The site on this gammaproteobacterial molybdopterin synthase sulfur carrier subunit posed a mixed chemical problem: a binder had to cover hydrophobic strands, meet a polar, charged helix and accommodate a C-terminal tail whose glycines offered only backbone. The starting binder was a nanobody, numbered here sequentially along its chain. All structures and binding effects were computed, and none was measured.

Target sequence: MIKVLFFAQVRELVGCDELSLPCDYASADALRAALSERGDKWALALESGKLLVAVNQTLVPLDTPLHDGDEVAFFPPVTGG

Starting nanobody: EVKLVESGGGLVQPGGSLRLSCAASGRTSSIDFTGWYRQTPGKQRDLVAGIFSNGTTVYGDSVKGRFTISRDNTKNTVYLQMNSLKPEDTAVYYCAAMIYDYSIGGDLDYWGQGTQVTVSS

Predicted starting complex, target first:
Amino acid sequence: MIKVLFFAQVRELVGCDELSLPCDYASADALRAALSERGDKWALALESGKLLVAVNQTLVPLDTPLHDGDEVAFFPPVTGG
Amino acid sequence: EVKLVESGGGLVQPGGSLRLSCAASGRTSSIDFTGWYRQTPGKQRDLVAGIFSNGTTVYGDSVKGRFTISRDNTKNTVYLQMNSLKPEDTAVYYCAAMIYDYSIGGDLDYWGQGTQVTVSS
Repeated sequence: MIKVLFFAQVRELVGCDELSLPCDYASADALRAALSERGDKWALALESGKLLVAVNQTLVPLDTPLHDGDEVAFFPPVTGG
Repeated sequence: EVKLVESGGGLVQPGGSLRLSCAASGRTSSIDFTGWYRQTPGKQRDLVAGIFSNGTTVYGDSVKGRFTISRDNTKNTVYLQMNSLKPEDTAVYYCAAMIYDYSIGGDLDYWGQGTQVTVSS
């Protein structure tokens, strides 16, 4: 099982702050793509060019492998001032 | 509105430590995320460490294990404890906060003015 967390505008668009899913995804990007298929708001929230990901509280590239027991957080970047 | 004031920057030798402070005022109870970013000339600001309203923390790979973000809600202040500093950590460090604003249906971002950290022998 993996734990998926959503923050800020991502949380608000998808309408939840947490999911528990089987570890059926090779990478954080595979997870992102699969979740994007849930609907238009999911696809908008999880657009790969506008999304940060952390795995076990470390900022990582989207192609980072996932393993059973991982915590994956998706959140938007803070725009530069 | 949120106002952020950073402090604690300075000059330190490699291997040294500094503690940065980010004092927040205004709509502080609405903050979803407070983060420390750093920027070298000619480059984008990089997220170094952040803390979400639920207490979850995130770290950049290059600082994990050396830096610790923490929050004191009684002082509305977020701290970045920086240990084992390297010359590569030299940058302007900015505090930033993000609020989701329901009236506009989007995120509002607030930035401090920055504090210089220089790691040099």

The first mutant was Phe33Met+Thr56Arg+Asp107Leu. Binder Phe33 in CDR1 had rested on target Val78, Thr56 in CDR2 on target Phe7, and Asp107 in CDR3 had hydrogen-bonded to the backbone of target Gln9. The prediction was a regression from the baseline, the best design so far. The nanobody docked differently, with its Arg56 pairing with target Asp63 and its Leu107 against target Leu59 and Phe75. The changes may have favored a competing pose, and they were dropped.

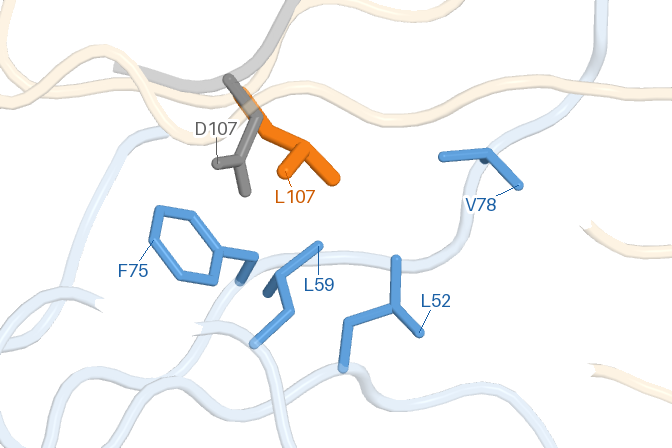
Asp107Leu near target Leu59 and Phe75, with the old binder laid onto the new pose, the old side chain gray, the new one orange and target residues blue. Throughout, dashed lines are the polar contacts of just the one model drawn; the discussion ignores those that don't recur across predictions.

In Asp32Glu+Phe33Pro+Thr57Asn, the original residues had, respectively, formed a salt bridge with target Arg11, covered Val78 and grazed Gln57. This mutant was predicted to bind worse. Binder Glu32 kept the bridge, but Pro33 left target Val78, and binder Tyr102 no longer lay against target Glu12. Losing the aromatic ring was one plausible cost.

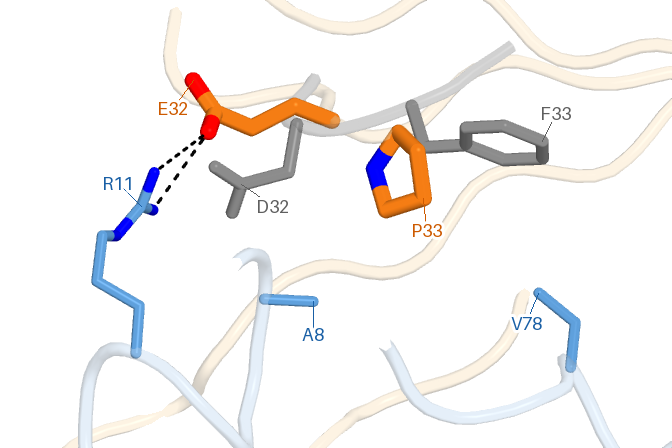
Asp32Glu+Phe33Pro beside target Ala8, Arg11 and Val78.

Val58Ile+Tyr59Leu+Met98Tyr altered a CDR2 valine on target Ala54 and Phe75, a tyrosine paired backbone to backbone with target Gln57 and Leu59, and a CDR3 methionine on target Pro76 and Val78. It was expected to weaken binding. The pairing survived and binder Tyr98 also reached target Ala8, but hydrogen bonds to target Asn56 and Gln9 disappeared, perhaps because added bulk shifted the fit.

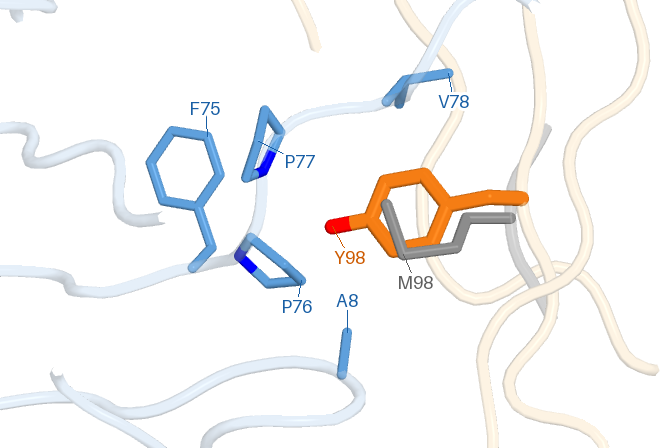
Met98Tyr among target Ala8, Pro76 and Val78.

Phe52Arg+Tyr102Leu replaced a CDR2 ring lying against target Phe7 and Phe75 and a CDR3 tyrosine hydrogen-bonded to target Glu12. Placed in the baseline, it shifted predicted binding very unfavorably. No reliable pose emerged, although a charge would be expected to suit that aromatic patch poorly.

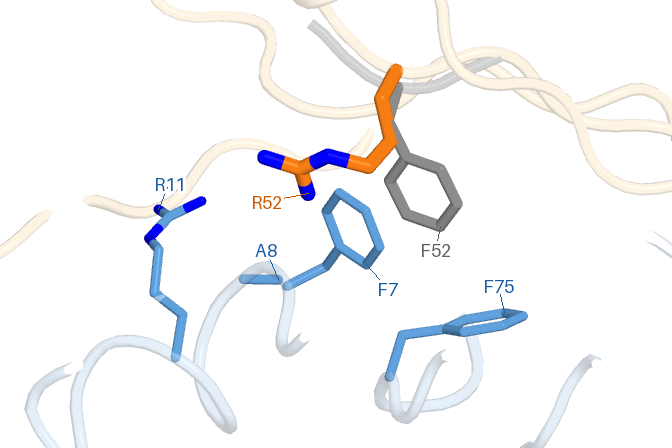
Phe52Arg laid onto the earlier pose, near target Phe7 and Phe75.

Thr56Arg+Met98Thr+Asp107Leu changed the binder's contacts with target Phe7, with Pro76 and Val78, and with Gln9, respectively. When it was introduced, modelled binding was greatly weakened. The complex was too uncertain for contacts to explain why.

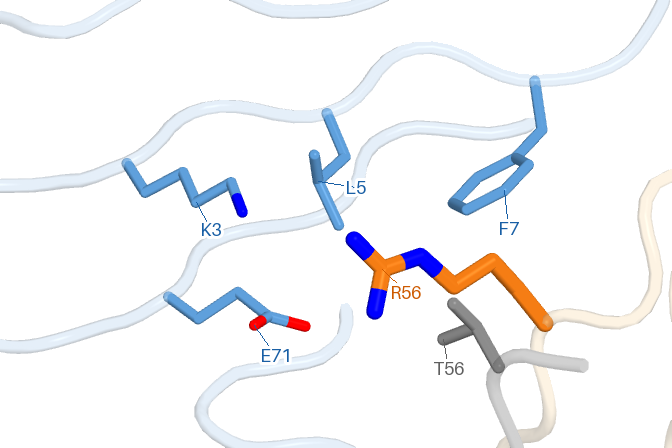
Thr56Arg with target Leu5, Phe7 and Glu71.

Phe52Ile+Tyr59Leu+Asp107Ser involved the ring spanning target Phe7 and Phe75, the backbone partner of target Gln57 and Leu59, and the aspartate on target Gln9. The computed result was a large regression. Binder Ile52 reached only target Phe7, and binder Ser107 bonded to target Gln9 but no longer to its backbone. The smaller side chains probably could not span the same distances.

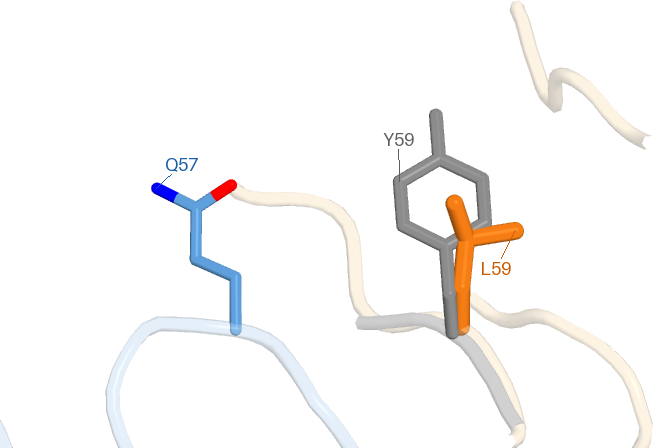
Tyr59Leu next to target Gln57.

Phe52Val+Met98Phe shrank the residue on target Phe7 and Phe75 and made the one on target Pro76 and Val78 aromatic. This mutant was predicted to bind far worse, and it could not be placed with confidence. Both replacements were hydrophobic, which suggested that shape also mattered at one or both positions.

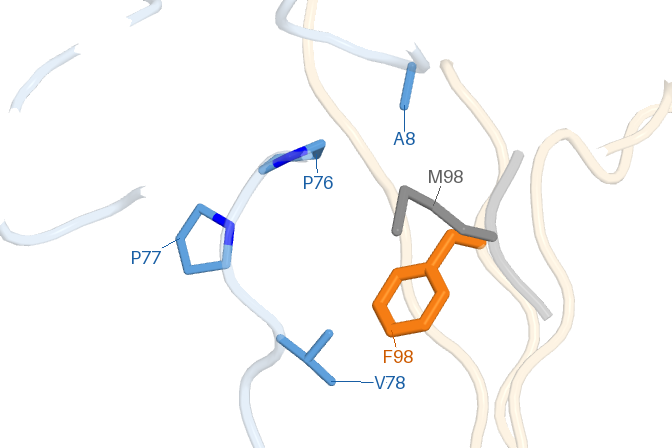
Met98Phe beside target Ala8, Pro76 and Val78.

In Asn54Gly+Thr56Arg+Gly106Glu, both original CDR2 residues had touched target Phe7, while the CDR3 glycine had brushed target Gln9. The combination was expected to improve binding and became the baseline. Binder Arg56 lay along target Leu5, Phe7 and Gln57 and formed a salt bridge with Glu71, while binder Gly54 and Glu106 made little or no contact. New backbone hydrogen bonds joined binder Thr57 to target Gln57 and binder Gly105 to target Gln9, so both loops may have settled more closely.

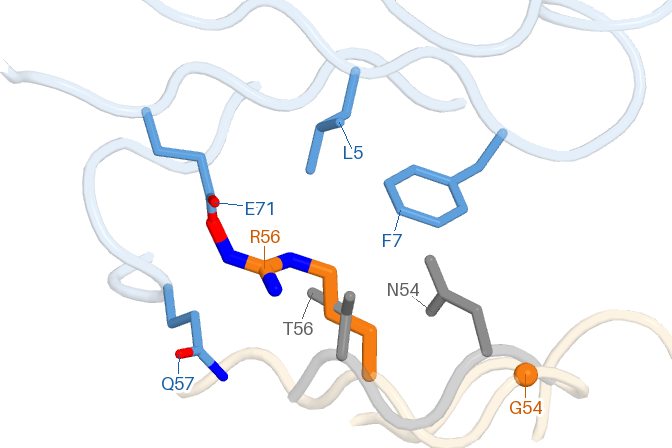
Asn54Gly+Thr56Arg with target Leu5, Phe7, Gln57 and Glu71.

Arg56Thr+Val58Ile+Asp109Asn removed that arginine, enlarged the valine on target Phe75 and neutralized a CDR3 aspartate on target Val78 and Thr79. Placed in the baseline, it shifted predicted binding favorably and was carried forward. Binder Ile58 touched target Ala54, Gln57, Leu59 and Phe75, and binder Asn109 still bonded to target Thr79, though not to its backbone. Fuller hydrophobic packing may have helped, and the bridge to target Glu71 appeared dispensable.

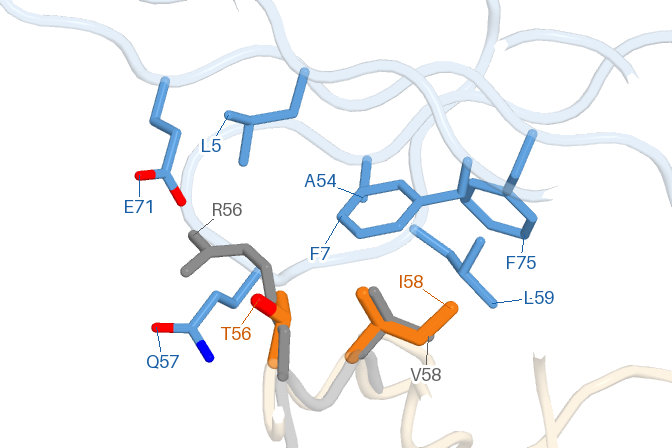
Arg56Thr+Val58Ile among target Phe7, Ala54, Leu59, Glu71 and Phe75.

Tyr100Ser+Asp107Leu+Asn109Thr altered CDR3 where the tyrosine covered target Gln9 and Glu12, the aspartate bonded to Gln9 and the asparagine to Thr79. When it was introduced, computed binding was greatly weakened. Binder Ser100 scarcely reached the helix, Leu107 and Thr109 made no hydrogen bonds to the target, and the bridge to target Arg11 vanished. The grip on both helix and tail seemed to loosen.

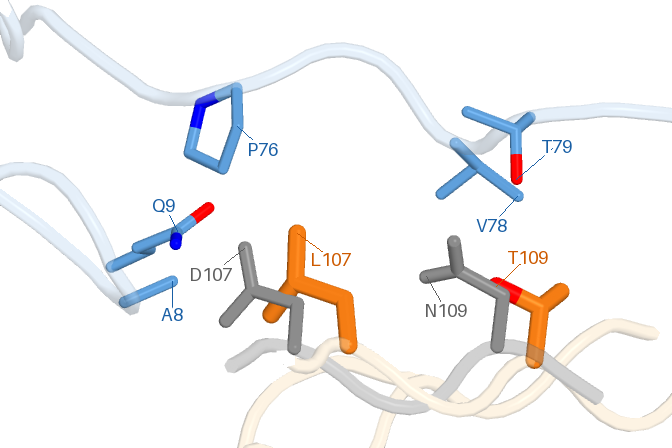
Asp107Leu+Asn109Thr near target Gln9, Pro76, Val78 and Thr79.

Ile58Val+Ile104Val+Asn109Asp reverted the residues on target Phe75 and Thr79 and trimmed a CDR3 isoleucine with no steady contact. The prediction was a regression. Binder Asp109 regained the backbone bond to target Thr79, but binder Val58 fell short of target Gln57 and Leu59, consistent with isoleucine's extra carbon being useful there.

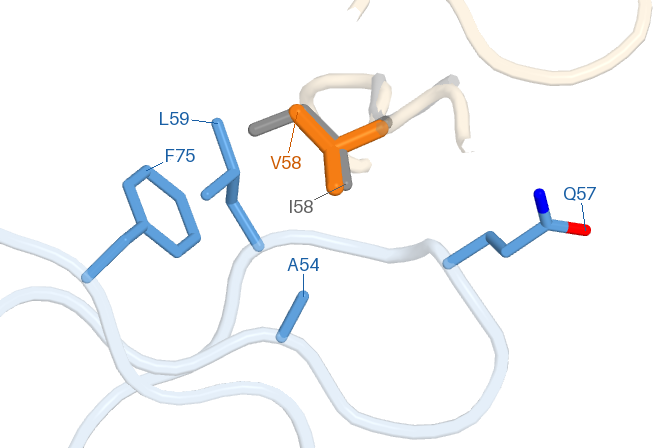
Ile58Val with target Ala54, Gln57, Leu59 and Phe75.

Asp32Gln+Ile58His+Asp107Lys replaced the partners of target Arg11, Phe75 and Gln9, respectively. This mutant was predicted to bind far worse and gave no dependable pose. A lost salt bridge, a polar ring on hydrophobic surface and a reversed charge were all possible causes.

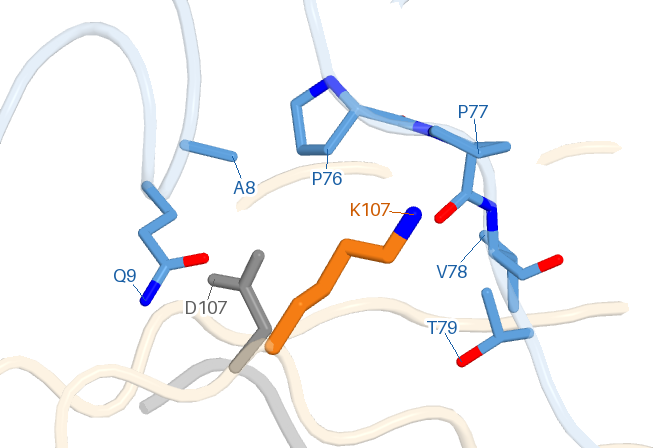
Asp107Lys laid onto the earlier pose, near target Gln9 and Pro76.

Asp32Glu+Tyr59Leu+Asn109Asp changed the acid on target Arg11, the backbone partner of target Gln57 and Leu59, and the amide on target Thr79. It was expected to weaken binding. Binder Glu32 kept its bridge and added a bond to the backbone of target Ala8. However, binder Tyr37 and Thr57 lost hydrogen bonds to target Val78 and Gln57, respectively, which may have outweighed that gain.

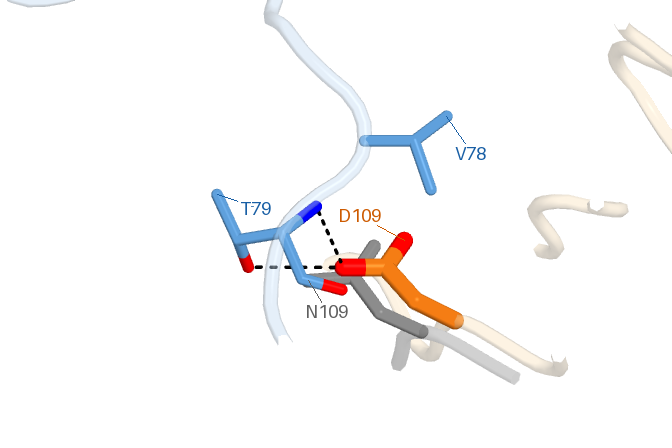
Asn109Asp beside target Val78 and Thr79.

In Tyr59Trp+Gly105Ala+Asn109Ser, the tyrosine had bonded to target Gln57 and Leu59, the glycine to Gln9 and the asparagine to Thr79. The changes left predicted binding about where it was and were not kept. Bonds to all those partners persisted, at binder positions 59 and 105 presumably because they used backbone atoms. Binder Trp59 added packing against target Gln57, perhaps offsetting contacts lost at target Thr58 and Val78.

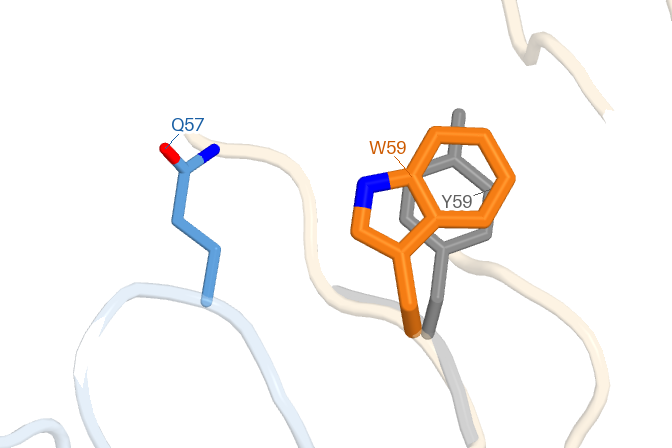
Tyr59Trp next to target Gln57.

Thr56Ile+Asp107Leu made the residues on target Phe7 and Gln9 hydrophobic. When it was introduced, modelled binding was greatly weakened. Binder Ile56 still touched target Phe7, and binder Leu107 lay against target Gln9 and Pro76, but binder positions 105 and 107 both lost their hydrogen bonds to the helix. Packing apparently could not replace those polar links.

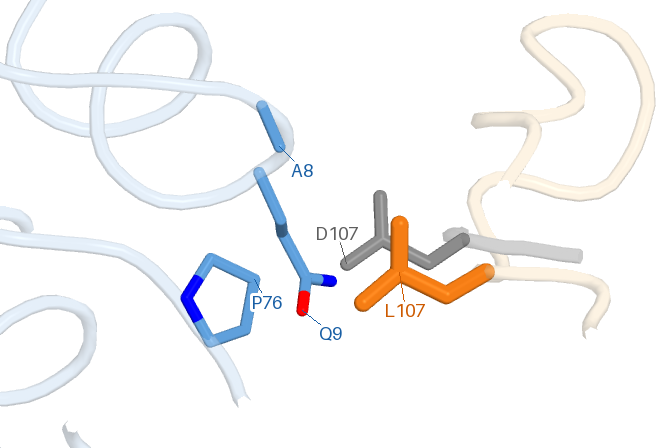
Asp107Leu with target Ala8, Gln9 and Pro76.

Ile58Val+Met98Leu+Asn109Asp changed the residues on target Phe75, on Pro76 and Val78, and on Thr79, respectively. The computed result was a regression. Binder Val58 retained only target Ala54, binder Leu98 lost target Pro76, and binder Asp109 bonded to target Gly80 instead. Thinner packing and a displaced tail were the likely costs.

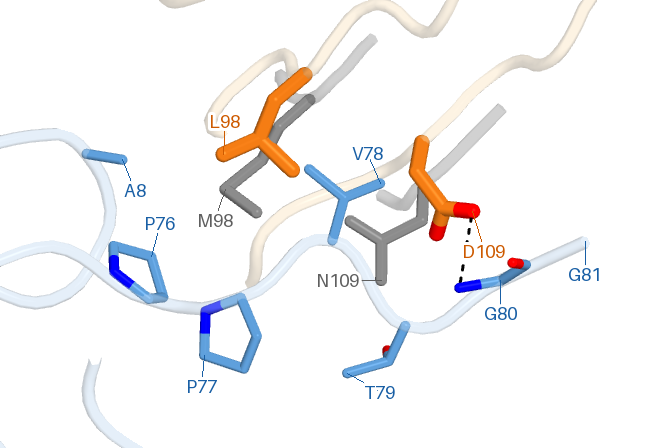
Met98Leu+Asn109Asp along target Pro76, Val78, Thr79 and Gly80.

Asp32Glu+Asn109Gly lengthened the acid paired with target Arg11 and removed the side chain on target Val78 and Thr79. This mutant was predicted to bind better and became the baseline. Binder Glu32 kept the bridge, packed against target Ala8 and bonded to its backbone. Binder Met98 traded target Val78 for Ala8, while binder Gly109 only skimmed the tail. A closer fit around target Ala8 may have helped, but Asp32Glu had also appeared in poorer mutants, so it could not take sole credit.

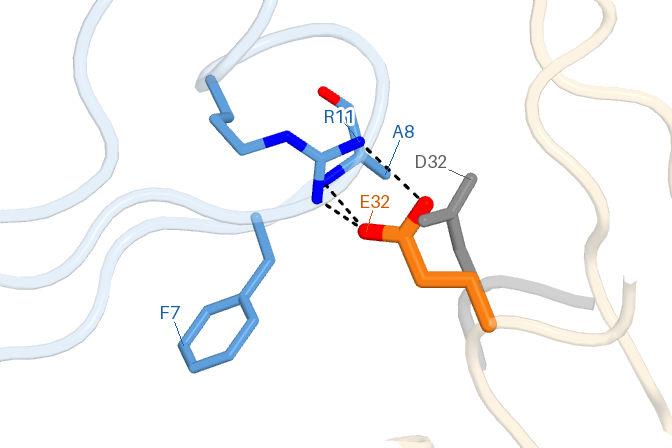
Asp32Glu with target Phe7, Ala8 and Arg11.

Ile58Gln+Ala97Gly+Tyr110Phe replaced the isoleucine on target Gln57, Leu59 and Phe75 and two CDR3 residues at the fringe of target Val78. It was expected to weaken binding severely. No trustworthy pose was obtained, so a mismatch between the amide and the hydrophobic patch remained conjecture.

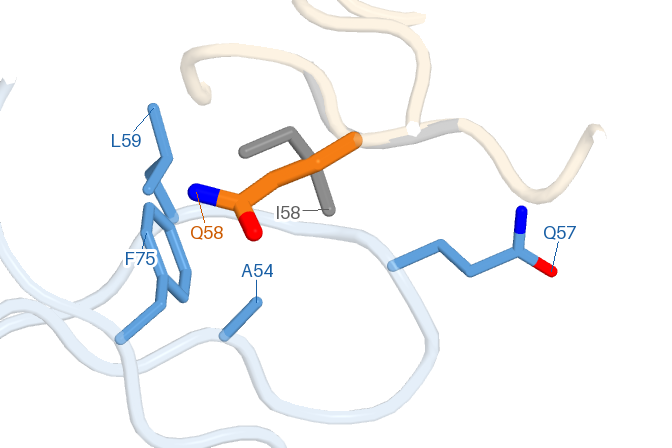
Ile58Gln laid onto the earlier pose, near target Ala54, Gln57, Leu59 and Phe75.

The best design overall carried Asp32Glu+Asn54Gly+Val58Ile+Gly106Glu+Asp109Gly. It had a confidently modelled interface and was predicted to bind far better than the start.

Final sequence: EVKLVESGGGLVQPGGSLRLSCAASGRTSSIEFTGWYRQTPGKQRDLVAGIFSGGTTIYGDSVKGRFTISRDNTKNTVYLQMNSLKPEDTAVYYCAAMIYDYSIGEDLGYWGQGTQVTVSS

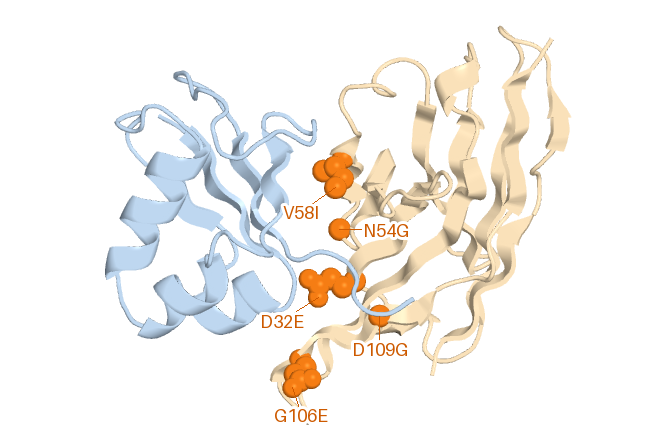
The whole final complex, with the target pale blue, the binder pale orange and side chains that differ from the start as orange spheres.

Because changes always came in groups, preferences at single positions remained inferences. The predictions favored a hydrophobic center, with aromatic binder Phe52 across target Phe7 and Phe75, binder Ile58 and Leu47 on target Leu59 and Phe75, and flexible binder Met98 by target Ala8 and Pro76. At the helix they favored an acid at binder position 32 for target Arg11, binder Tyr100 and Tyr102 over target Glu12, and binder Asp107 on the backbone of target Gln9. Binder Phe33 and framework Tyr37, Arg45 and Trp111 held the tail, where position 109 needed no side chain. Binder position 59 paired through its backbone and tolerated tryptophan, whereas leucine there appeared only in poorer mutants. The predictions argued against polar residues at binder position 58, and every mutant that replaced binder Phe33, Phe52, Met98 or Asp107 was expected to bind worse.